Researcher: The target is a bacterial BFN domain-containing protein: MKREVVEVMGSKKDNESKKEPEVKSNKIKMVVATVIVDSITQSPAVILKEENGNRFLPIWIGINEANAIMMELENIKFERPLTHDLIKNIFSTLGIKLKKIEVSDLKHSTYYATMYVELNGKEYQIDSRPSDAIAIALRLGSEIYVDELVFDKTRSSDFLKGIPTAIAEQKGEALLEIISEEDFGKMKM

The starting nanobody, numbered sequentially along its chain, is: QVQLQESGGGLVQPGGSLRLSCSASGSIGIILVMGWYRQALGKQRELVANIDIIGTANYIDSVKGRFTISRDNAKNMVYLQMNSLKPEDTAVYFCNALAVPGPENPGIYDYWGQGTQVTVSS

Here is the predicted structure of the unmutated complex.
Amino acid sequence: MKREVVEVMGSKKDNESKKEPEVKSNKIKMVVATVIVDSITQSPAVILKEENGNRFLPIWIGINEANAIMMELENIKFERPLTHDLIKNIFSTLGIKLKKIEVSDLKHSTYYATMYVELNGKEYQIDSRPSDAIAIALRLGSEIYVDELVFDKTRSSDFLKGIPTAIAEQKGEALLEIISEEDFGKMKM
Amino acid sequence: QVQLQESGGGLVQPGGSLRLSCSASGSIGIILVMGWYRQALGKQRELVANIDIIGTANYIDSVKGRFTISRDNAKNMVYLQMNSLKPEDTAVYFCNALAVPGPENPGIYDYWGQGTQVTVSS
């Protein structure tokens, strides 16, 4: 199943601060790289990719939500609005602005997301499944973020980050000698 | 249980070509990155090339233009086409996969094959 990388965002950020912004955890801007079906479990997963980096975050999702994401990625339109199209239409009609979504936590193998919404100058945070938040964000052109702590909990990022660039330049084979099935390498295990 | 199996190594003259193949089997889950590493006698293992789940390939400088990596996600296969081989390419070539087993185990695991010998000599 081939898909196009969605060109969503551009944020990157920031690094420059003068004060001490360290009080908050870092939020990493992500794009939807693809949706795939895991051949063993037959369960679909959305693959998020760091916009300005090489980390991936796979999130297993439901088939209906996977279809909603894929339809938007492939620009497939139906004559009648489906559920996530209806939600987009409600936001647009009522003047609700989706400022961003964040995948903010992983608890007991479940990912949590928050939609940051503004209406009439007032802001709201709405709990959501990541799959729904992503499907809605794609339709509204809103940015997608993942909390750095989520990467720490999944241990999904450090090996990939080292392979494409650092290893090619520095030979970082120390991370590549990890043979144990349960050892995520030195990175964040 | 995941297994990686390499094939395609052998003896070849300088300037020749070989194509390495690696298949991933078992409960590997979602393969985020597949790649090839090599280890010459007395040397440390080094990356040669990798390719991620969306098809982005990376190579070390010494093989750019001569080697091409590709993957077939439907078959869980990765290939390394090696052209214009030189004696310094002589090494054992190892297949590597970085994968996430499934929703109940969202951690990332690193898997290795047993290696296949490539020898370039006149």

Modeller: All structures and binding effects here, however plausible, are computed rather than measured.

Researcher: What happens with Leu98 to Ala, Pro103 to Met and Asp110 to Val, all in the binder's CDR3?

Modeller: This variant is predicted to impair binding severely. Originally, Leu98 and Asp110 rest against the target's Phe159, and Pro103 against its Thr41 and Trp60. After the swaps, no reliable binding arrangement emerges. Shortening the leucine and removing a rigid proline may both cost shape complementarity. The starting design stays.

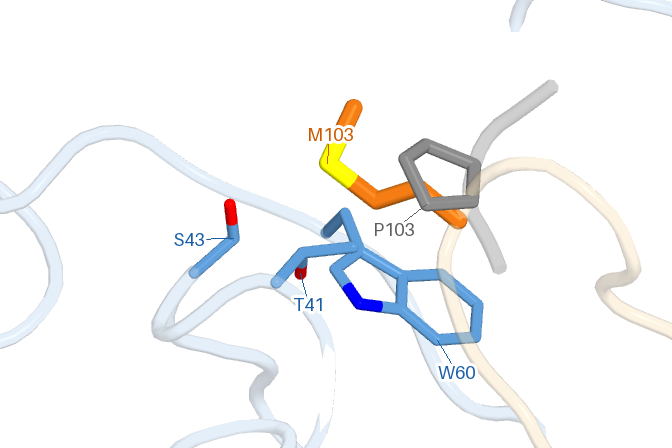
Binder Pro103 to Met, with the old side chain gray, the new one orange, and target Thr41, Ser43 and Trp60 blue. Here and below, any dashes link polar atoms that lie close in one sampled model; a bond that most other predictions lack is treated as absent in the text.

Researcher: What about Gly26 to Val in CDR1, with Leu98 to Glu and Tyr109 to His in CDR3?

Modeller: That comes out far ahead in the prediction and becomes the best design so far. The binder sits differently. Val26 packs against the target's Ile40, which glycine only grazes, plausibly burying more nonpolar surface. Position 109 moves from target Glu181 to Leu160, while position 98 trades target Phe159 for a faint contact with Arg155. No single swap can take the credit.

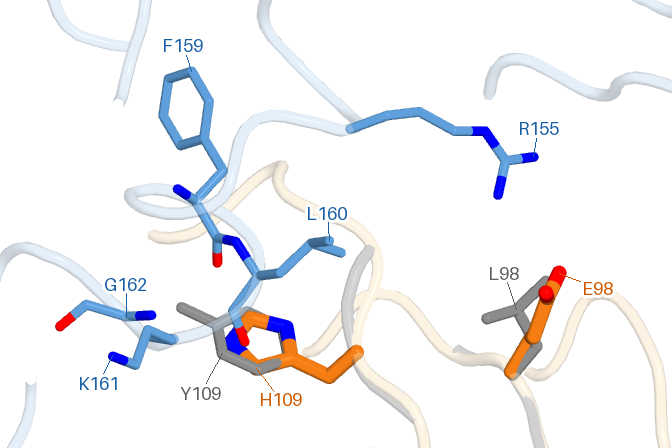
Binder Tyr109 to His and Leu98 to Glu near target Arg155, Phe159 and Leu160, with the old binder overlaid on the new pose.

Researcher: On that background, how do Pro103 to Gly, Pro106 to Asn and Gly107 to Asp fare in CDR3?

Modeller: They are predicted to destabilize the complex greatly, leaving its geometry uncertain. Beforehand, Pro103 meets the target's Trp60, Pro106 its Leu106, Ser109 and Phe159, and Gly107 skims its Thr154 and Phe159. Losing both prolines probably loosens the loop and removes packing surface.

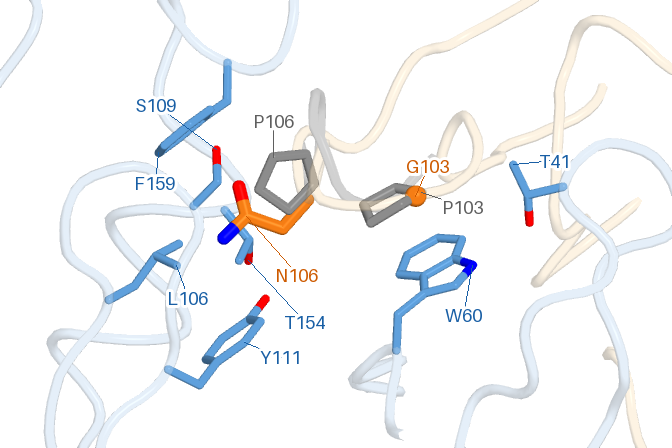
Binder Pro106 to Asn and Pro103 to Gly, overlaid on the earlier pose, near target Trp60, Leu106 and Phe159.

Researcher: And Ile53 to Asp and Ile54 to Arg in CDR2, plus Ile108 to Thr in CDR3?

Modeller: The variant is far inferior by the score and cannot be placed reliably. Ile53 normally lies against the target's Ile47 and Phe56, and Ile54 against its Lys49 and Phe56. Charges likely suit this largely nonpolar patch poorly. Ile108 hydrogen-bonds to target Thr154 backbone to backbone, which threonine could in principle also do.

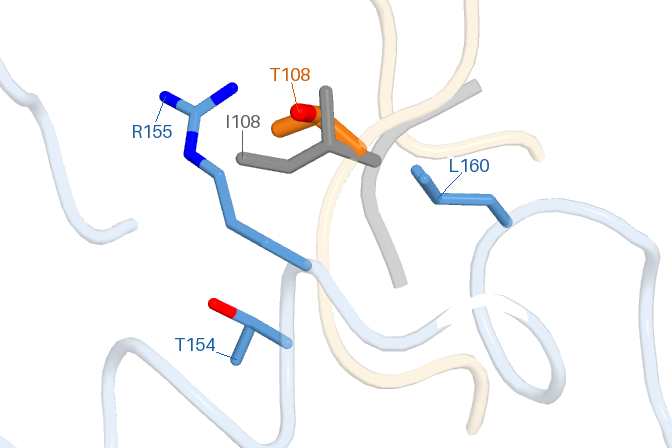
Binder Ile108 to Thr, overlaid on the earlier pose, near target Thr154, Arg155 and Leu160.

Researcher: What do Asn58 to Val in CDR2 and Ile108 to His in CDR3 do?

Modeller: They are predicted to improve binding, and both carry forward. His108 keeps the backbone bond and adds packing against the target's Leu57, Thr154 and Arg155. As the pose shifts, binder His109 also reaches target Ile163. A flat, polar ring may suit this mixed surface. Position 58 has no consistent contact before or after, so its contribution is unclear.

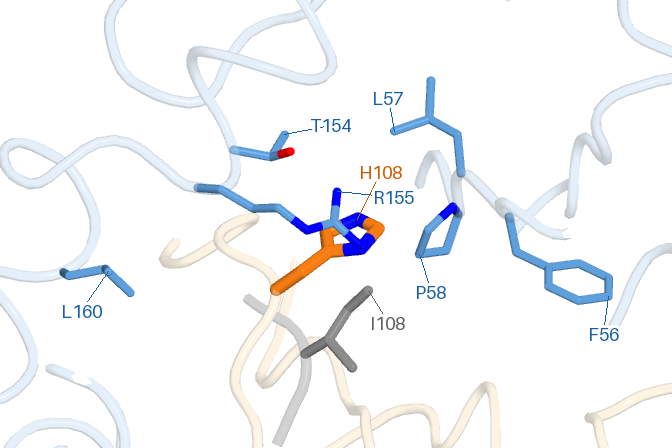
Binder Ile108 to His beside target Leu57, Thr154 and Arg155.

Researcher: How about Ile54 to Trp in CDR2, with Gly102 to Arg and Gly107 to Ser in CDR3?

Modeller: This variant is predicted to bind much more weakly, with no dependable pose. The original residues only brush the target: Ile54 at Ala33, Thr34, Lys49 and Phe56, Gly102 at Trp60, and Gly107 at Thr154 and Phe159. Tryptophan or arginine might crowd the interface, but such light contacts don't settle the cause.

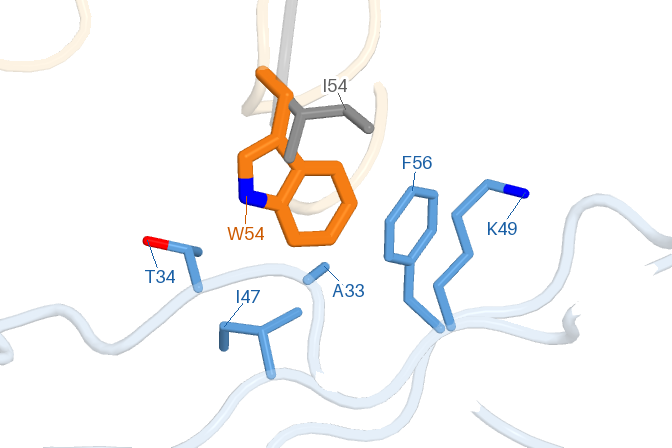
Binder Ile54 to Trp, overlaid on the earlier pose, near target Ala33, Lys49 and Phe56.

Researcher: What follows from Asp52 to Ser in CDR2 and Tyr111 to Ile in CDR3?

Modeller: The pair falls far behind in the prediction, and its placement is unresolved. Asp52 leans on the target's Phe56, which the shorter serine may not reach. Tyr111 has no lasting target contact, so any effect there could be indirect, through the loop's shape.

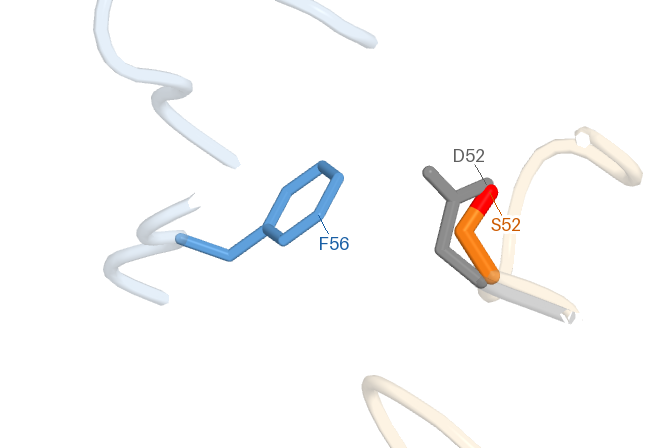
Binder Asp52 to Ser, overlaid on the earlier pose, beside target Phe56.

Researcher: Suppose the swaps are Leu32 to Arg in CDR1, with His108 to Gly and Asp110 to Glu in CDR3?

Modeller: They are predicted to impair binding heavily, and no credible complex emerges. Leu32 sits against the target's Phe56 and Pro58, a nonpolar site that probably disfavors arginine. Glycine removes the ring that meets target Leu57, Thr154 and Arg155. Asp110 has no regular contact to lose here.

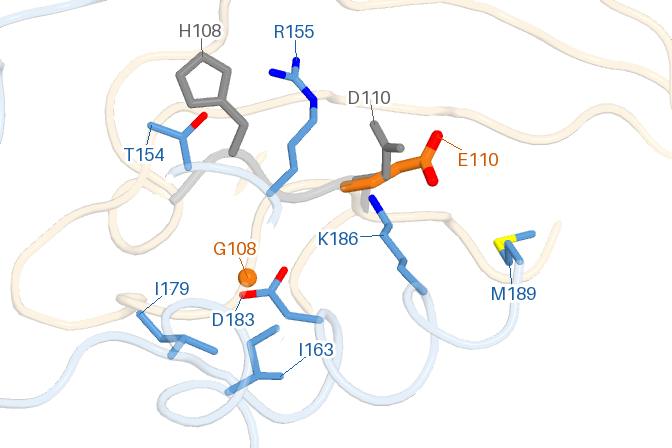
Binder His108 to Gly and Asp110 to Glu, overlaid on the earlier pose, with target Thr154, Arg155 and Ile163.

Researcher: And Leu32 to Glu, paired with Tyr111 to Arg?

Modeller: By the score, that is far inferior, with no trustworthy pose. Tyr111 has no steady partner, whereas Leu32 covers the target's Phe56 and Pro58. Both charges at position 32 now appear in losing variants, suggesting a hydrophobic preference, although neither swap occurs alone.

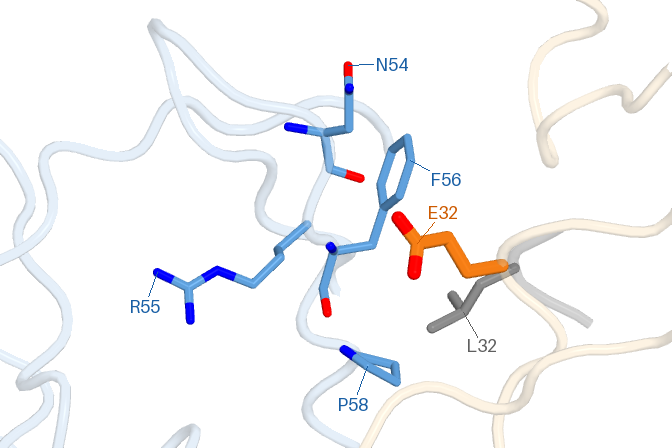
Binder Leu32 to Glu, overlaid on the earlier pose, near target Arg55, Phe56 and Pro58.

Researcher: What about Ile54 to Lys in CDR2 and Val100 to Ile in CDR3?

Modeller: These are predicted to destabilize the complex strongly, leaving the new contacts unknown. Ile54 lies at the edge of the target's Lys49, where another lysine could be repelled. Val100 fits against target Pro58 and Trp60, and there may be no room for an extra carbon.

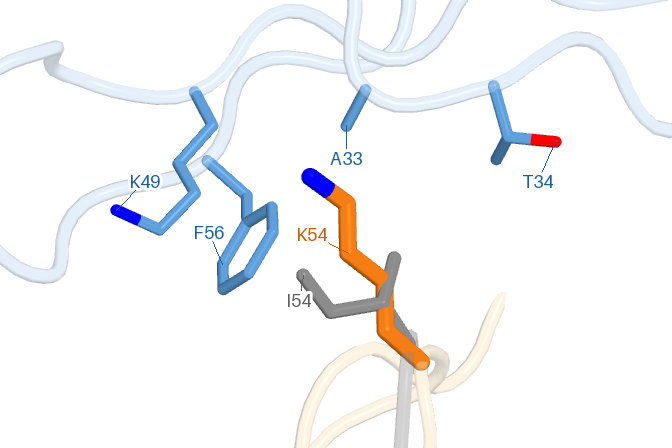
Binder Ile54 to Lys, overlaid on the earlier pose, near target Ala33, Thr34, Lys49 and Phe56.

Researcher: How does Asp52 to Gly fare alongside the CDR3 swaps Pro101 to Gly and Pro106 to Leu?

Modeller: The variant comes out far behind in the prediction, without a settled orientation. It gives up the aspartate against the target's Phe56 and the proline nestled among its Leu106, Ser109, Tyr111 and Phe159. Pro101 makes no persistent contact but may help stiffen CDR3.

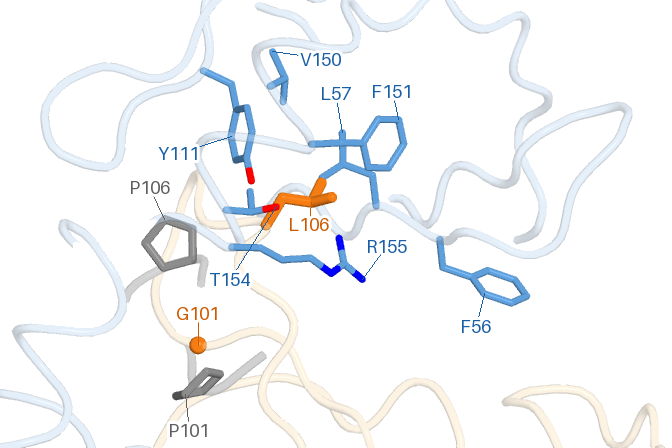
Binder Pro106 to Leu and Pro101 to Gly, overlaid on the earlier pose, with target Leu57, Tyr111 and Thr154.

Researcher: And Glu98 to Tyr with Gly102 to Gln, both in CDR3?

Modeller: That variant is predicted to bind far more weakly, and its position is uncertain. In the best design so far, Glu98 forms a salt bridge with the target's Arg155, which neutral tyrosine cannot reproduce. Gly102 only grazes target Trp60, though it may permit a turn that glutamine resists.

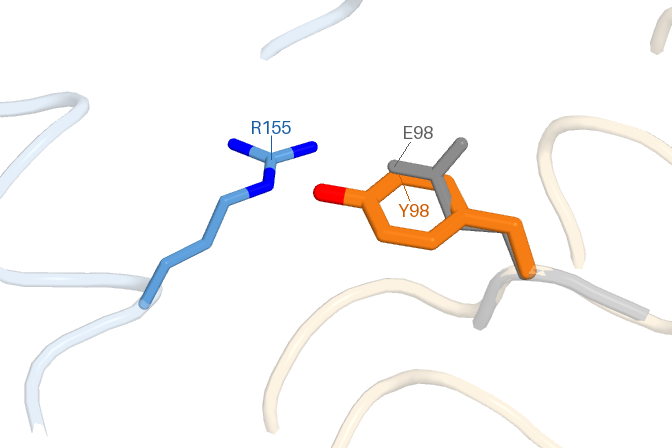
Binder Glu98 to Tyr, overlaid on the earlier pose, beside target Arg155.

Researcher: What happens with Ile28 to Val in CDR1 and Gly107 to Leu in CDR3?

Modeller: Together they are predicted to stabilize the complex, giving a new best design so far. Where glycine makes only glancing contact, Leu107 packs against the target's Thr154 and Ser156. The pose shifts, and binder His108 gains backbone hydrogen bonding with that serine. Binder Glu98 now meets target Phe159 and pairs with Lys171 instead of Arg155. Binder Pro106 loses target Phe159, and His108 loses target Arg155.

Leucine may help seat the loop along this stretch. Position 28 has no stable contact either way, but the two effects aren't separated.

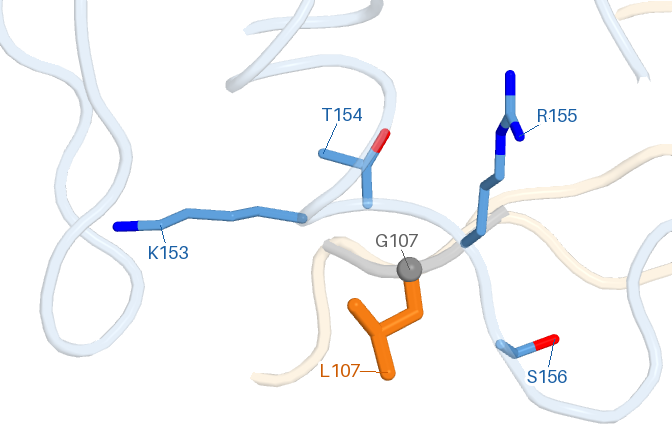
Binder Gly107 to Leu near target Thr154 and Ser156, with the old binder overlaid on the new pose.

Researcher: What if Glu98 to Leu and Leu107 to Gly restore those starting residues?

Modeller: The result is far inferior by the score. Neither restored residue engages the target steadily, so the salt bridge to its Lys171 goes, along with these positions' packing on its Phe159, Thr154 and Ser156. The binder also shifts, parting its Ile30, Ile53 and Pro103 from target Asp38, Ile47 and Thr41, respectively. This supports keeping Glu98 and Leu107 as a pair.

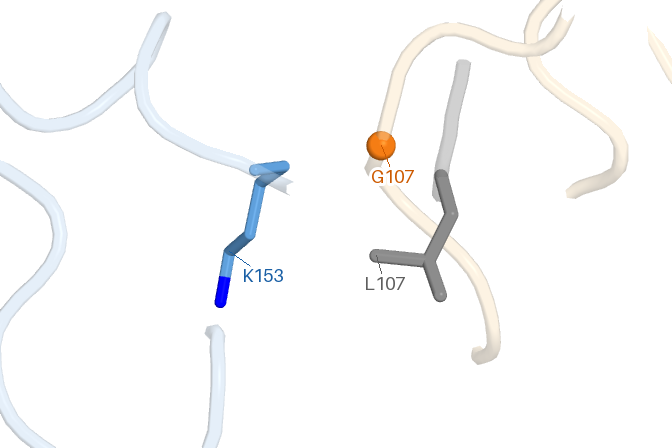
Binder Leu107 to Gly near target Lys153, with the old binder overlaid on the new pose.

Researcher: How about Asp52 to Gln and Ile53 to Ser in CDR2?

Modeller: They are predicted to impair binding sharply, with no convincing docking geometry. Both original residues press against the target's Phe56, and Ile53 also meets its Ile47. A small, polar serine probably covers that hydrophobic strand surface poorly, and the longer glutamine may fit awkwardly.

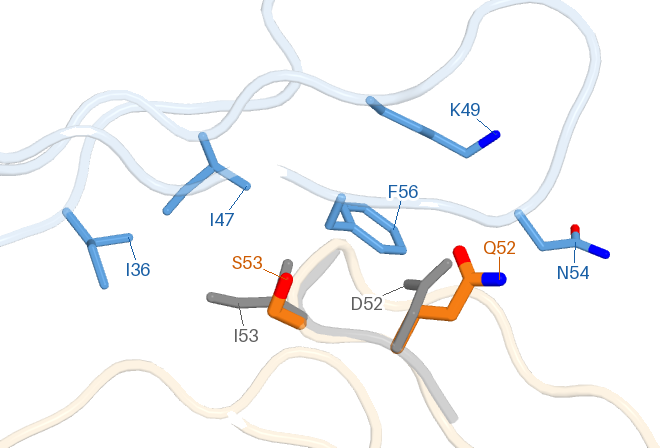
Binder Ile53 to Ser and Asp52 to Gln, overlaid on the earlier pose, near target Ile36, Ile47 and Phe56.

Researcher: And Val26 to Gly in CDR1 with Pro103 to Arg in CDR3?

Modeller: This comes out behind in the prediction, so neither swap is kept. Glycine retains only a trace of valine's contact with the target's Ile40. Arg103 still meets target Trp60 but loses Thr41. In the shifted pose, binder Ile30, Ile53 and His109 lose packing on target Asp38, Ile47 and Ser156, respectively, suggesting a looser fit overall.

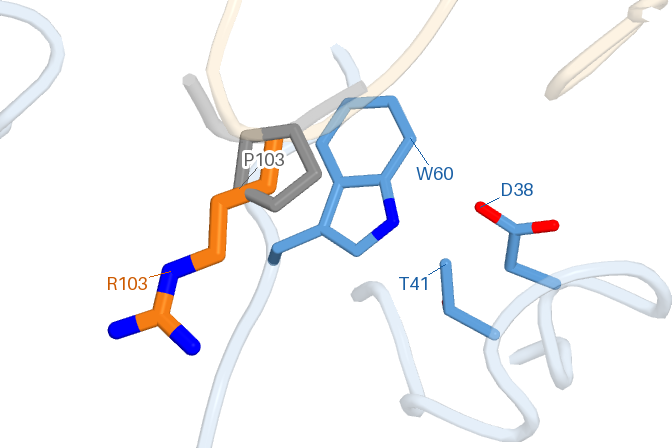
Binder Pro103 to Arg near target Asp38, Thr41 and Trp60.

Researcher: Which design is best overall?

Modeller: The one combining Gly26 to Val, Ile28 to Val, Asn58 to Val, Leu98 to Glu, Gly107 to Leu, Ile108 to His and Tyr109 to His. It is predicted to bind much more tightly than the start, with a confidently modelled interface.

Its sequence is: QVQLQESGGGLVQPGGSLRLSCSASVSVGIILVMGWYRQALGKQRELVANIDIIGTAVYIDSVKGRFTISRDNAKNMVYLQMNSLKPEDTAVYFCNAEAVPGPENPLHHDYWGQGTQVTVSS

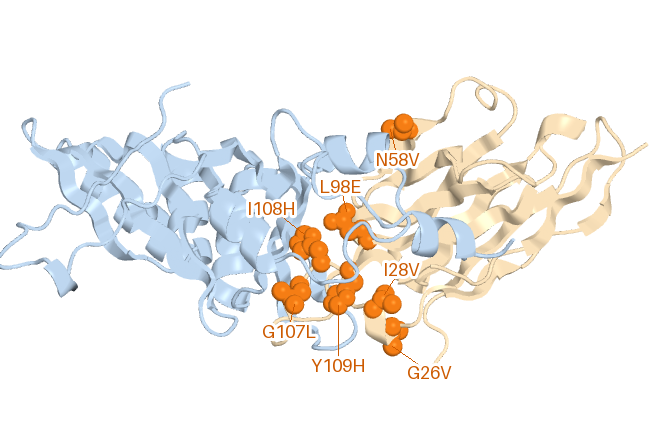
The final complex, with the target pale blue, the binder pale orange and side chains that differ from the start as orange spheres.

Researcher: What does this target want from a binder?

Modeller: The predictions favor nonpolar cover for the target's strands around Ile47, Phe56, Pro58 and Trp60, supplied by binder Ile30, Leu32, Ile53, Val100 and Pro103. Binder Asp52 also meets target Phe56, and Val26 covers target Ile40. In CDR3, they favor acidic Glu98 near a target positive charge, rigid Pro106, and Leu107, His108 and His109 for packing and hydrogen bonding along target Thr154 to Phe159. The binder's framework Tyr37, Leu47 and Trp112 add hydrophobic contact around target Ile163 and Ile167.

They argue against charges at binder positions 32, 53 and 54, replacing Asp52 or Glu98, and removing the CDR3 prolines. Because every variant combines swaps, these individual preferences remain inferences.